# Mutating a nanobody against a Rho-GAP domain-containing protein

The starting design is a nanobody that lays its three CDR loops across a largely helical face of a Rho-GAP domain-containing protein from Betaproteobacteria.

Target sequence, possibly one domain of the protein: MSTAGLFSRTGVRYEVALDVLGAIIAHHSEQIAIERDKPQPDENAIKVAELAKSSLRDLREALEPDDEDGIESVIQRFGQQARDLYASN

Starting nanobody: QVQLQESGGGLVQAGGSLRLSCAASGSIFGINIMGWYRQAPGKEREFVATITNSGDTFYADSVKGRFTISRDNAKNTVYLQMNSLKPEDTAVYYCAVIDYFNLLDLGAPAYWGQGTQVTVSS

The two are predicted to dock like this:
């Protein structure tokens, strides 16, 4: 197995993890916009969604390309939610 | 796994102040969101406050303006400053690691400590 194949596969999984987190962040942004357009927005729901976005951005920013365990943990924990978002689009 | 060590509980008169501390161990990925819950006698555990790694906070309505959560990431320590305490704040206070999924859809934290008693006399 070539070294390029190993690093390329790891690099692909890293990008998948970043994209998974990015999709969920984008979903929260959309839900916040919908809530703000309501006649009586739920300010607590908006704050919770903003907190969730902050949490996922922190995780995305902290994830390193050589952290295989962290990468796979993100995909395992968040992958189904992201897939569900893709399917609804 | 994450381990949580709480301190700072005690007996205080109404109107007084108390500061809780929670030292957390574990990887940074496991300590992304920290928080406090409390359980009064005969009641269900309830959310009090949460803080992200970057310092964004959220509070239960019952404590807004009186309690402040903060963290020192260099020490992996979270604090709860409790001011203007009332008898209804009497509870066991639990430090918790709050998973993203706990924050949005579920009430149970991923990990929590043994708790520290806070008793507010009238």
């Amino acid at each position: 197995m070539s070294t390029a194949g190993l690093f390329s596969r790891t690099g692909v999984r890293y990008e998948v993890a970043l994209d998974v987190l990015g999709a969920i962040i984008a979903h929260h942004s959309e839900q916040i916009a919908i809530e703000r357009d309501k006649p009586q927005p739920d300010e607590n729901a908006i704050k919770v969604a903003e907190l969730a976005k902050s949490s996922l951005r922190d995780l995305r920013e902290a994830l390193e390309p050589d952290d295989e365990d962290g990468i796979e943990s993100v995909i395992q924990r968040f992958g189904q939610q992201a897939r569900d978002l893709y399917a609804s689009n | 796994q994450v381990q949580l060590q709480e301190s700072g509980g005690g007996l205080v008169q109404a109107g007084g102040s108390l500061r809780l501390s929670c030292a957390a161990s574990g990887s940074i990925f496991g300590i992304n969101i920290m928080g406090w819950y409390r359980q009064a006698p005969g009641k269900e555990r309830e959310f009090v406050a949460t803080i992200t790694n970057s310092g964004d906070t959220f509070y239960a309505d019952s404590v807004k303006g009186r309690f402040t959560i903060s963290r020192d990431n260099a020490k992996n320590t979270v604090y709860l400053q409790m001011n203007s305490l009332k008898p209804e704040d009497t509870a066991v206070y639990y430090c918790a690691v709050i998973d993203y999924f706990n924050l949005l859809d579920l009430g149970a934290p991923a990990y929590w400590g043994q708790g520290t008693q806070v008793t507010v006399s009238s």

Numbering runs sequentially along each chain, with no antibody scheme applied. CDR1 sits over target Ser55, Leu59 and Leu63, CDR2 follows the target from Asn44 to Asp58, and CDR3 lies among target His28, Ala52, Leu56, Arg77 and Phe78. Every structure and binding outcome here is predicted rather than measured. Mutations are always in the binder, and each variant is compared with the parent sequence, the best design up to that point.

## Asp99Val

Asp99 in CDR3 forms a salt bridge with target Arg77. Scoring Asp99Val suggests poorer binding, so the aspartate stays. The variant has no reliable pose to inspect, but removing the arginine's counter-charge is a plausible cause.

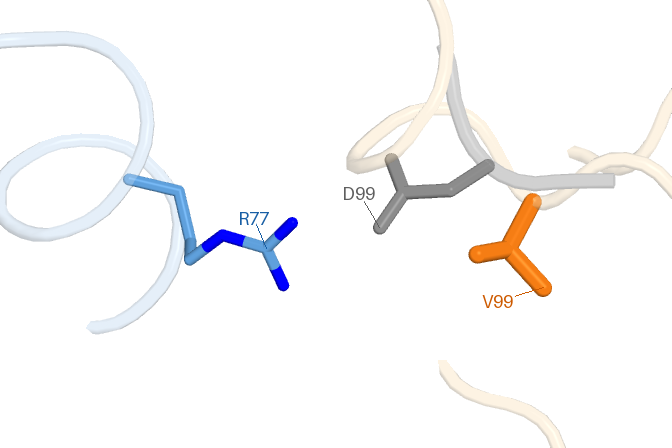
Asp99Val beside target Arg77, with the old side chain gray, the new one orange and the target blue. Here and below, any dashes link polar atoms that lie close in one sampled model; the description keeps to bonds found in a majority of the models.

## Asn32Phe

Asn32 in CDR1 hydrogen-bonds to the backbone and side chain of target Ser55. The calculations indicate that Asn32Phe disfavors complex formation. The binder's placement becomes uncertain; presumably a bulky ring fits poorly where the small amide sat.

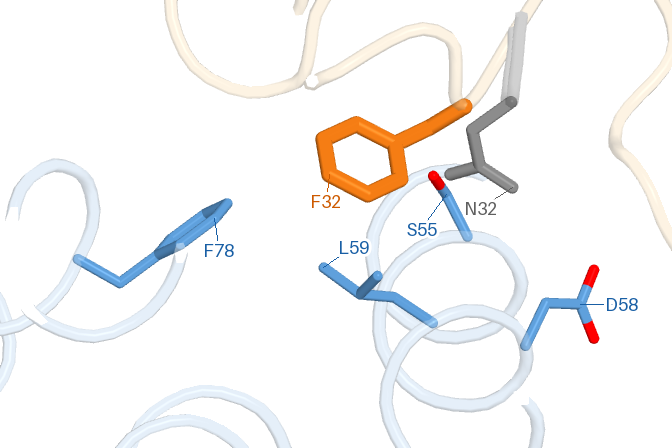
Asn32Phe with target Ser55, Asp58, Leu59 and Phe78.

## Asp99Arg

This mutation reverses the charge paired with target Arg77. What it does, in the model, is reduce binding. No convincing complex emerges, though repulsion between the arginines would fit with the valine result: this parent seems to prefer an acid here.

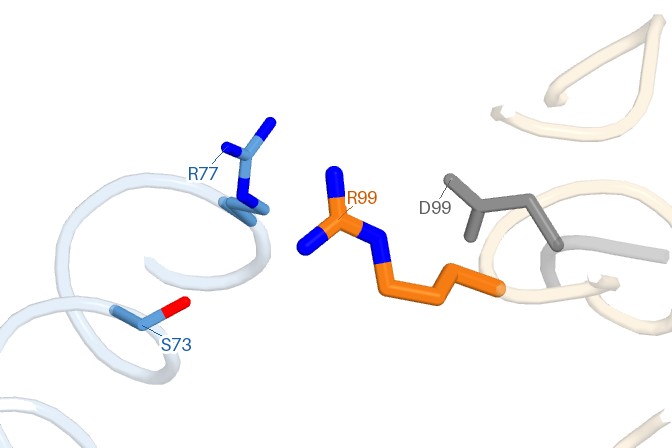
Asp99Arg with target Ser73 and Arg77.

## Asp99Arg/Leu103Ile

The same reversal opposite target Arg77 now accompanies a change at CDR3 Leu103, which rests on target Val48, Leu51 and Ala52. Following both mutations, the nanobody is predicted to bind more weakly. Its pose is unresolved, and since Asp99Arg fares badly alone, we learn little about the isoleucine.

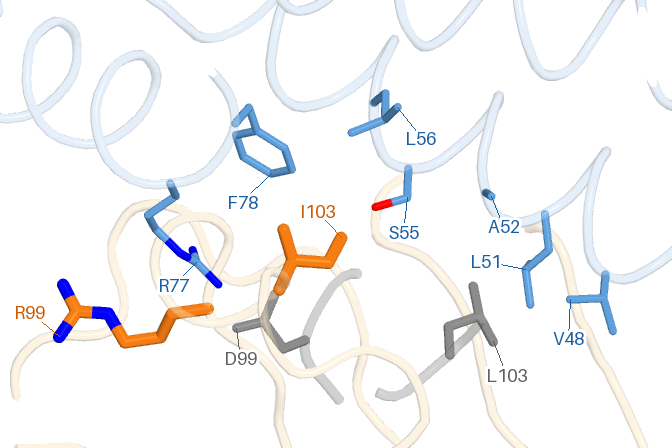
Asp99Arg/Leu103Ile laid onto the parent's pose, near target Val48, Leu51, Ala52 and Arg77.

## Ser54Arg/Asp56Met

In CDR2, binder Ser54 hydrogen-bonds to target Ser54 and Asp58, and binder Asp56 bonds to that same target serine. As for replacing the pair, the prediction is looser binding. The model cannot place the variant with confidence. Long side chains may disrupt these short polar links, but neither mutation can be singled out.

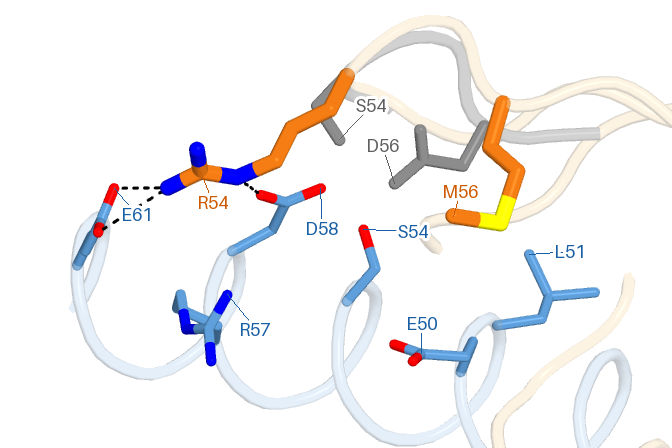
Ser54Arg/Asp56Met with target Leu51, Ser54, Arg57 and Asp58.

## Thr52Arg/Leu103Val

Thr52 in CDR2 touches target Leu51, while binder Leu103 covers target Val48, Leu51 and Ala52. Scoring this variant suggests poorer binding. There is no trustworthy pose, so a large charged group beside a hydrophobic patch, a shorter side chain over it, or both could be responsible.

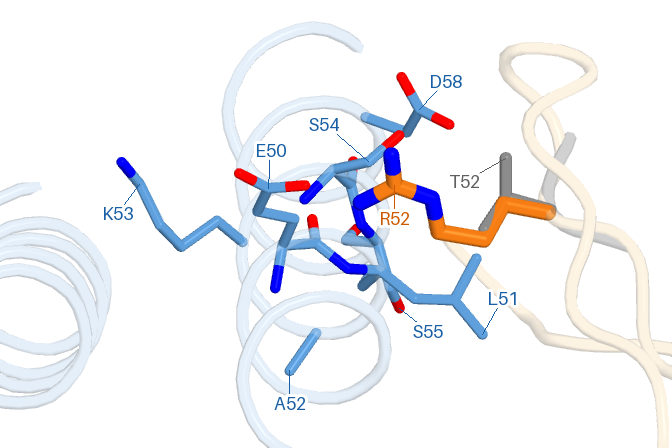
Thr52Arg, with the variant laid onto the parent's pose, near target Leu51, Ser54 and Ser55.

## Phe58Ile

Phe58 in CDR2 lies against target Asn44, Lys47 and Leu51. The calculations indicate that Phe58Ile is roughly neutral toward complex formation, and the parent keeps its phenylalanine. Isoleucine trades target Asn44 for Val48 and holds the other contacts, apparently an even exchange.

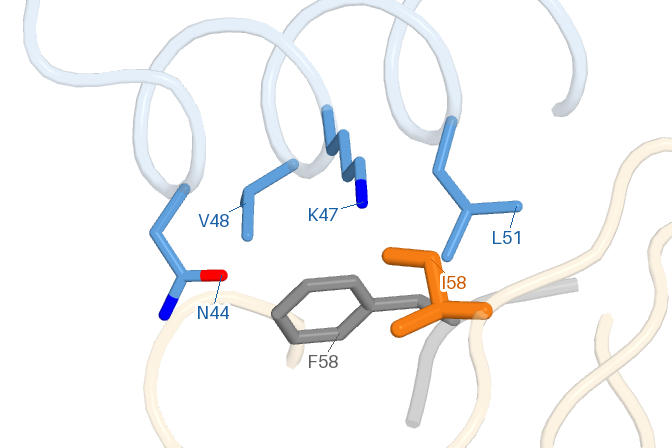
Phe58Ile with target Asn44, Lys47, Val48 and Leu51.

## Phe101Asp

Phe101 in CDR3 leans on target Arg77 and Phe78. The predicted effect of Phe101Asp is to reduce binding, so the starting design remains the parent. No dependable pose results. An acid near an arginine looks attractive, but it probably cannot make up for the ring's packing surface.

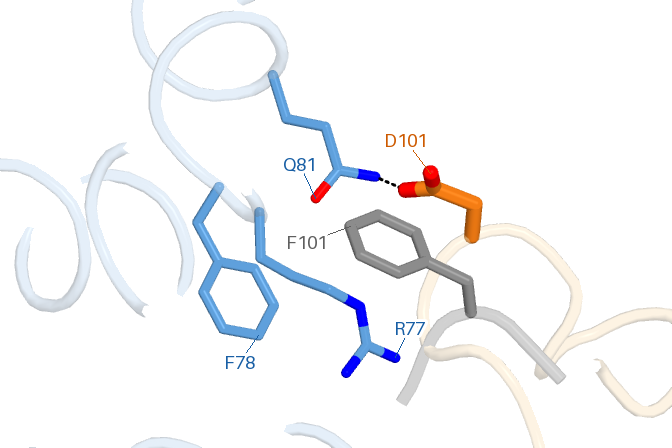
Phe101Asp with target Arg77, Phe78 and Gln81.

## Thr52Ile

Here Thr52, in contact with target Leu51, keeps its branched shape but becomes nonpolar. With Thr52Ile, the nanobody is expected to bind more strongly, and this becomes the parent sequence. Isoleucine spreads across target Leu51, Ser54 and Ser55. Binder Phe29 gains a backbone hydrogen bond to target Arg77, and binder Asn32 meets target Leu59. Hydrogen bonds to the target Ser54 and Ser55 side chains are lost, so better packing seems to outweigh them.

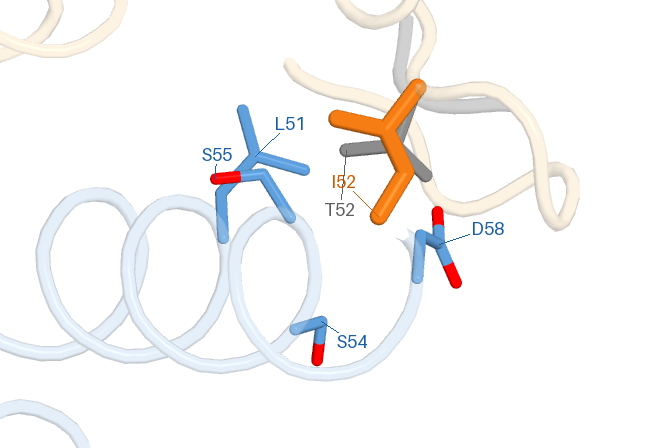
Thr52Ile with target Leu51, Ser54, Ser55 and Asp58.

## Asn53His

Next door in CDR2, Asn53 only grazes target Asp58. For Asn53His, the prediction is tighter binding, and the mutation is carried forward. Histidine settles against that aspartate, and binder Ile28 picks up target Leu59. The ring probably supplies contact surface that the amide lacks.

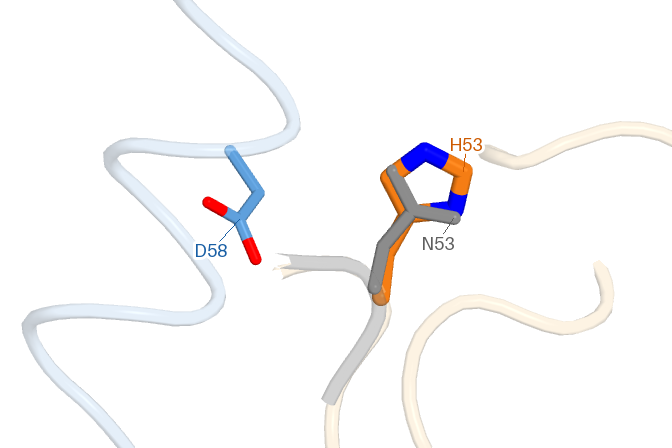
Asn53His with target Asp58.

## Tyr100Ala/Phe101Gly

In CDR3, Tyr100 hydrogen-bonds to target His28 and lies against Ala52, Leu56 and Phe78; binder Phe101 covers target Arg77, Phe78 and Gln81. Scoring the double mutation suggests far poorer binding. Ala100 manages a backbone hydrogen bond to target His28 and contact with Leu56, while Gly101 hardly reaches the target. The pose shifts, adding contacts further along CDR3 but pulling binder Ile28 and His53 off target Asp58. Together, the rings appear to anchor the binder.

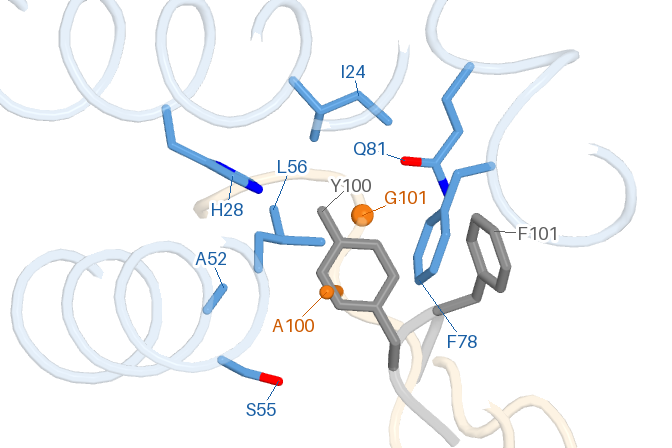
Tyr100Ala/Phe101Gly with target His28, Ala52, Leu56, Phe78 and Gln81.

## Leu103Lys/Leu104Ser

Binder Leu103 sits on target Leu51 and Ala52, and binder Leu104 on target His28 and Val48. After both mutations, the nanobody is modelled as binding more weakly, and the leucines stay. In a shifted pose, Lys103 merely brushes target Asp84 and Ser88, and Ser104 finds no lasting partner. Polar side chains likely suit this mostly hydrophobic patch poorly, though their separate effects are unknown.

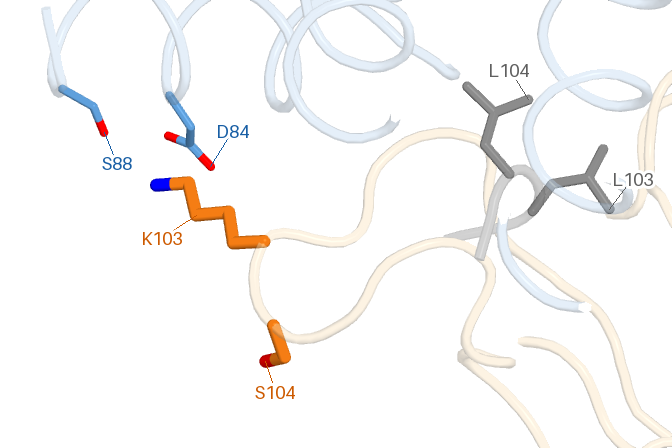
Leu103Lys/Leu104Ser with target Asp84 and Ser88, the parent laid onto the new pose.

## His53Ser

His53 rests against target Asp58. With serine in its place, the computed result is looser binding, so histidine is retained. Serine hydrogen-bonds to the aspartate, but binder Ile28 loses target Asp58 and Leu59. The new bond apparently does not repay the lost packing.

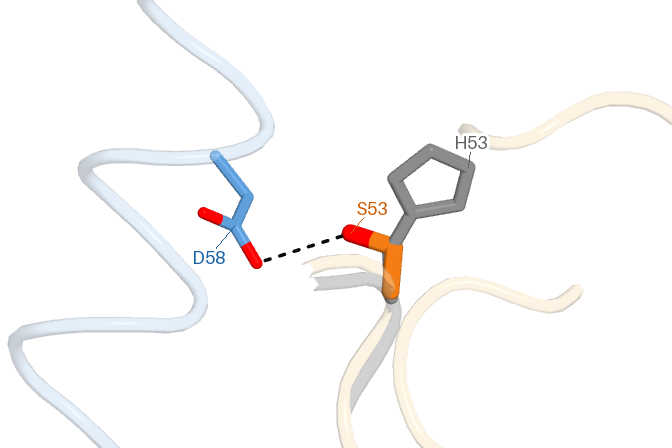
His53Ser with target Asp58.

## Phe58Ile

In the present parent, which carries Ile52 and His53, Phe58 touches target Asn44, Lys47 and Val48. Scoring Phe58Ile here suggests better binding, and it joins the parent sequence. Isoleucine contacts target Lys47, Val48 and Leu51, just as it did earlier. The difference may lie in what it replaces: phenylalanine already reached target Leu51 in the starting design, whereas here the mutation restores that contact.

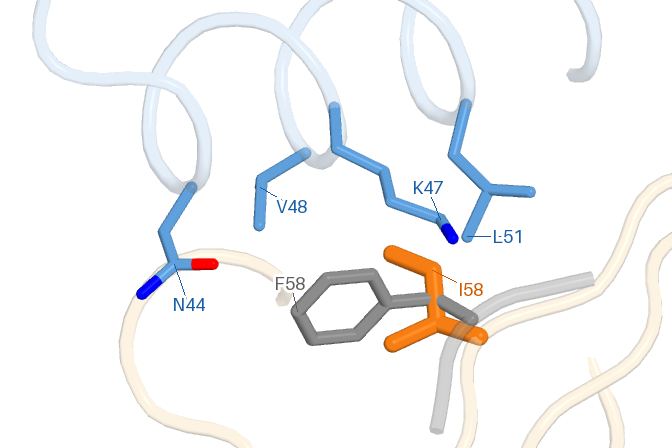
Phe58Ile among target Asn44, Lys47, Val48 and Leu51.

## Phe29Leu

Phe29 in CDR1 nestles among target Leu59, Ala62, Leu63, Gly70 and Val74, its backbone bonded to Arg77. The calculations indicate that Phe29Leu strongly disfavors complex formation, and it is dropped. Leucine touches target Ser73 instead, and binder Ile28 and Asn32 also lose contacts. The salt bridge from binder Asp99 to target Arg77, absent in the parent, returns without rescuing the variant. The pocket seems to need the larger, flatter ring.

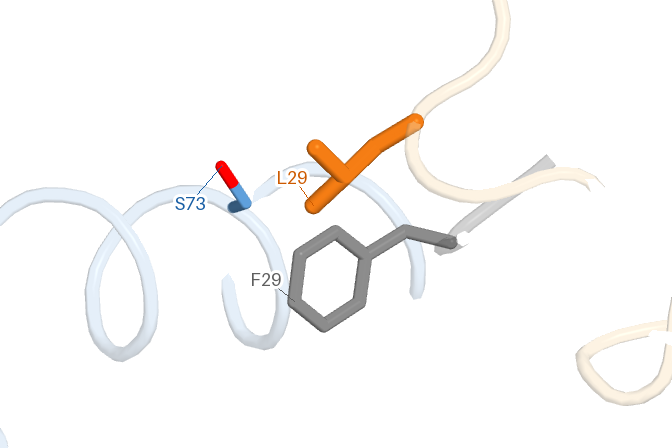
Phe29Leu with target Ser73, the parent laid onto the new pose.

## His53Ser

With Ile58 now in the binder, His53 still lies against target Asp58. What His53Ser does, by prediction, is again reduce binding. The serine bonds to the aspartate and binder Ile28 loses the same contacts, which supports the idea that histidine helps keep CDR1 seated.

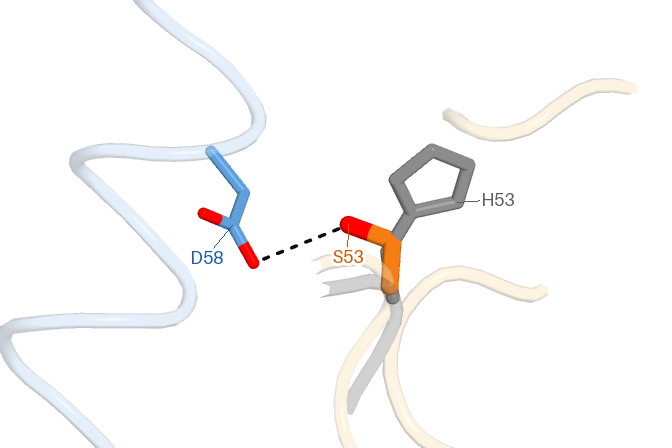
His53Ser beside target Asp58.

## Ile52Thr

This mutation restores the original threonine where Ile52 covers target Leu51, Ser54 and Ser55. Following the reversion, the nanobody is predicted to bind more weakly, so isoleucine stays. Threonine touches the same residues and hydrogen-bonds to target Ser54, and its CDR2 neighbors gain bonds too. However, binder Ile28 loses target Leu59 and binder Phe29 loses target Ala62. Nonpolar packing again seems to count for more than extra hydrogen bonds.

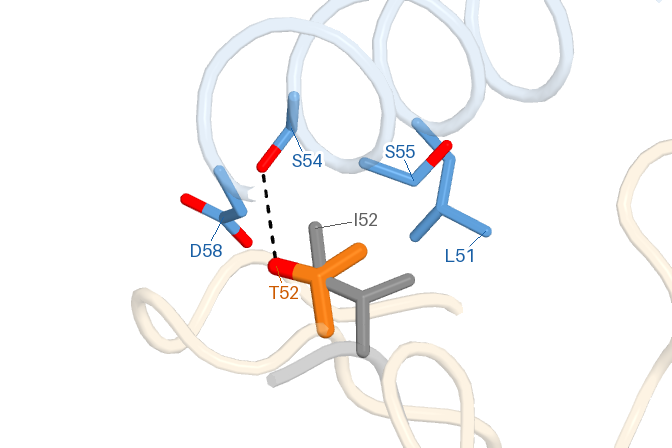
Ile52Thr with target Leu51, Ser54, Ser55 and Asp58.

## Asp56Gly/Leu104Trp

Binder Asp56 hydrogen-bonds to target Ser54, while binder Leu104 by now only skims target Val48. As for this pair of mutations, the prediction is tighter binding, and both enter the parent sequence. Trp104 lies across target His28, Val48 and Ala52, while Gly56 gives up the hydrogen bond and scarcely meets target Leu51. The broad indole is a tempting explanation, but neither mutation is tested alone, so the gain belongs to the pair.

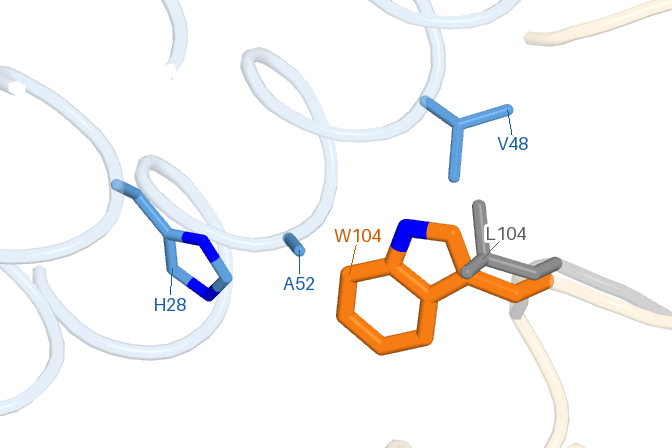
Leu104Trp with target His28, Val48 and Ala52.

## Tyr100Phe

Tyr100 hydrogen-bonds to target His28 and contacts Ala52, Leu56 and Phe78, and this mutation removes its hydroxyl. Scoring Tyr100Phe suggests much poorer binding, so tyrosine is kept. Phenylalanine holds on to target Phe78 but loses the rest. The bond to the histidine probably also positions the ring for packing.

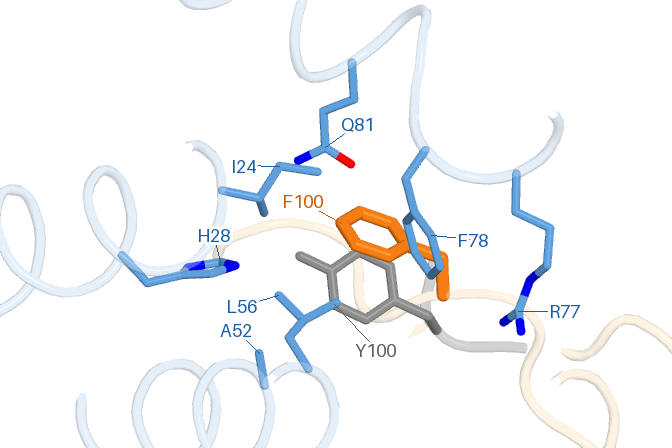
Tyr100Phe with target His28, Ala52, Leu56 and Phe78.

## Thr52Ile/Asn53His/Asp56Gly/Phe58Ile/Leu104Trp

The best design overall combines these mutations. It is predicted to bind far better than the start, with a confidently modelled interface.

Final nanobody: QVQLQESGGGLVQAGGSLRLSCAASGSIFGINIMGWYRQAPGKEREFVATIIHSGGTIYADSVKGRFTISRDNAKNTVYLQMNSLKPEDTAVYYCAVIDYFNLWDLGAPAYWGQGTQVTVSS

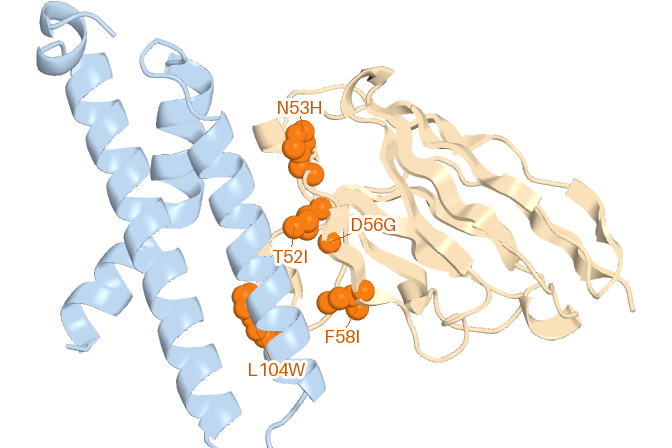
The whole final complex, target pale blue and binder pale orange, with side chains that differ from the start as orange spheres.

## What this target wants from a binder

The predictions favor aromatic anchors in CDR1 and CDR3. Binder Phe29 fills the pocket around target Leu59, Leu63 and Val74, and binder Tyr100 couples packing with a hydrogen bond to target His28. Even the conservative replacements tried at these positions carry large predicted costs. At binder position 101, a ring against target Arg77 and Phe78 is preferred to an acid.

Along the target helix from Lys47 to Asp58, the models favor close, largely nonpolar packing: isoleucine at binder positions 52 and 58, and histidine at 53 over smaller polar residues. Binder Leu103 and Trp104 cover the patch around target Val48 and Ala52, with the tryptophan supported only alongside Gly56. Binder Ser54 keeps its hydrogen bonding to target Asp58.

The predictions argue against shrinking the anchors or trading packing for hydrogen bonds at binder positions 52 and 53. Less certainly, because the mutations came in pairs, they disfavor long charged side chains at 52, 54 and 103. In the starting design they also prefer Asn32 to phenylalanine and Asp99 to valine or arginine, although the final model lacks the Asp99 salt bridge. Such preferences can depend on the parent, as Phe58Ile shows, so a neutral mutation deserves another look once its neighbors change.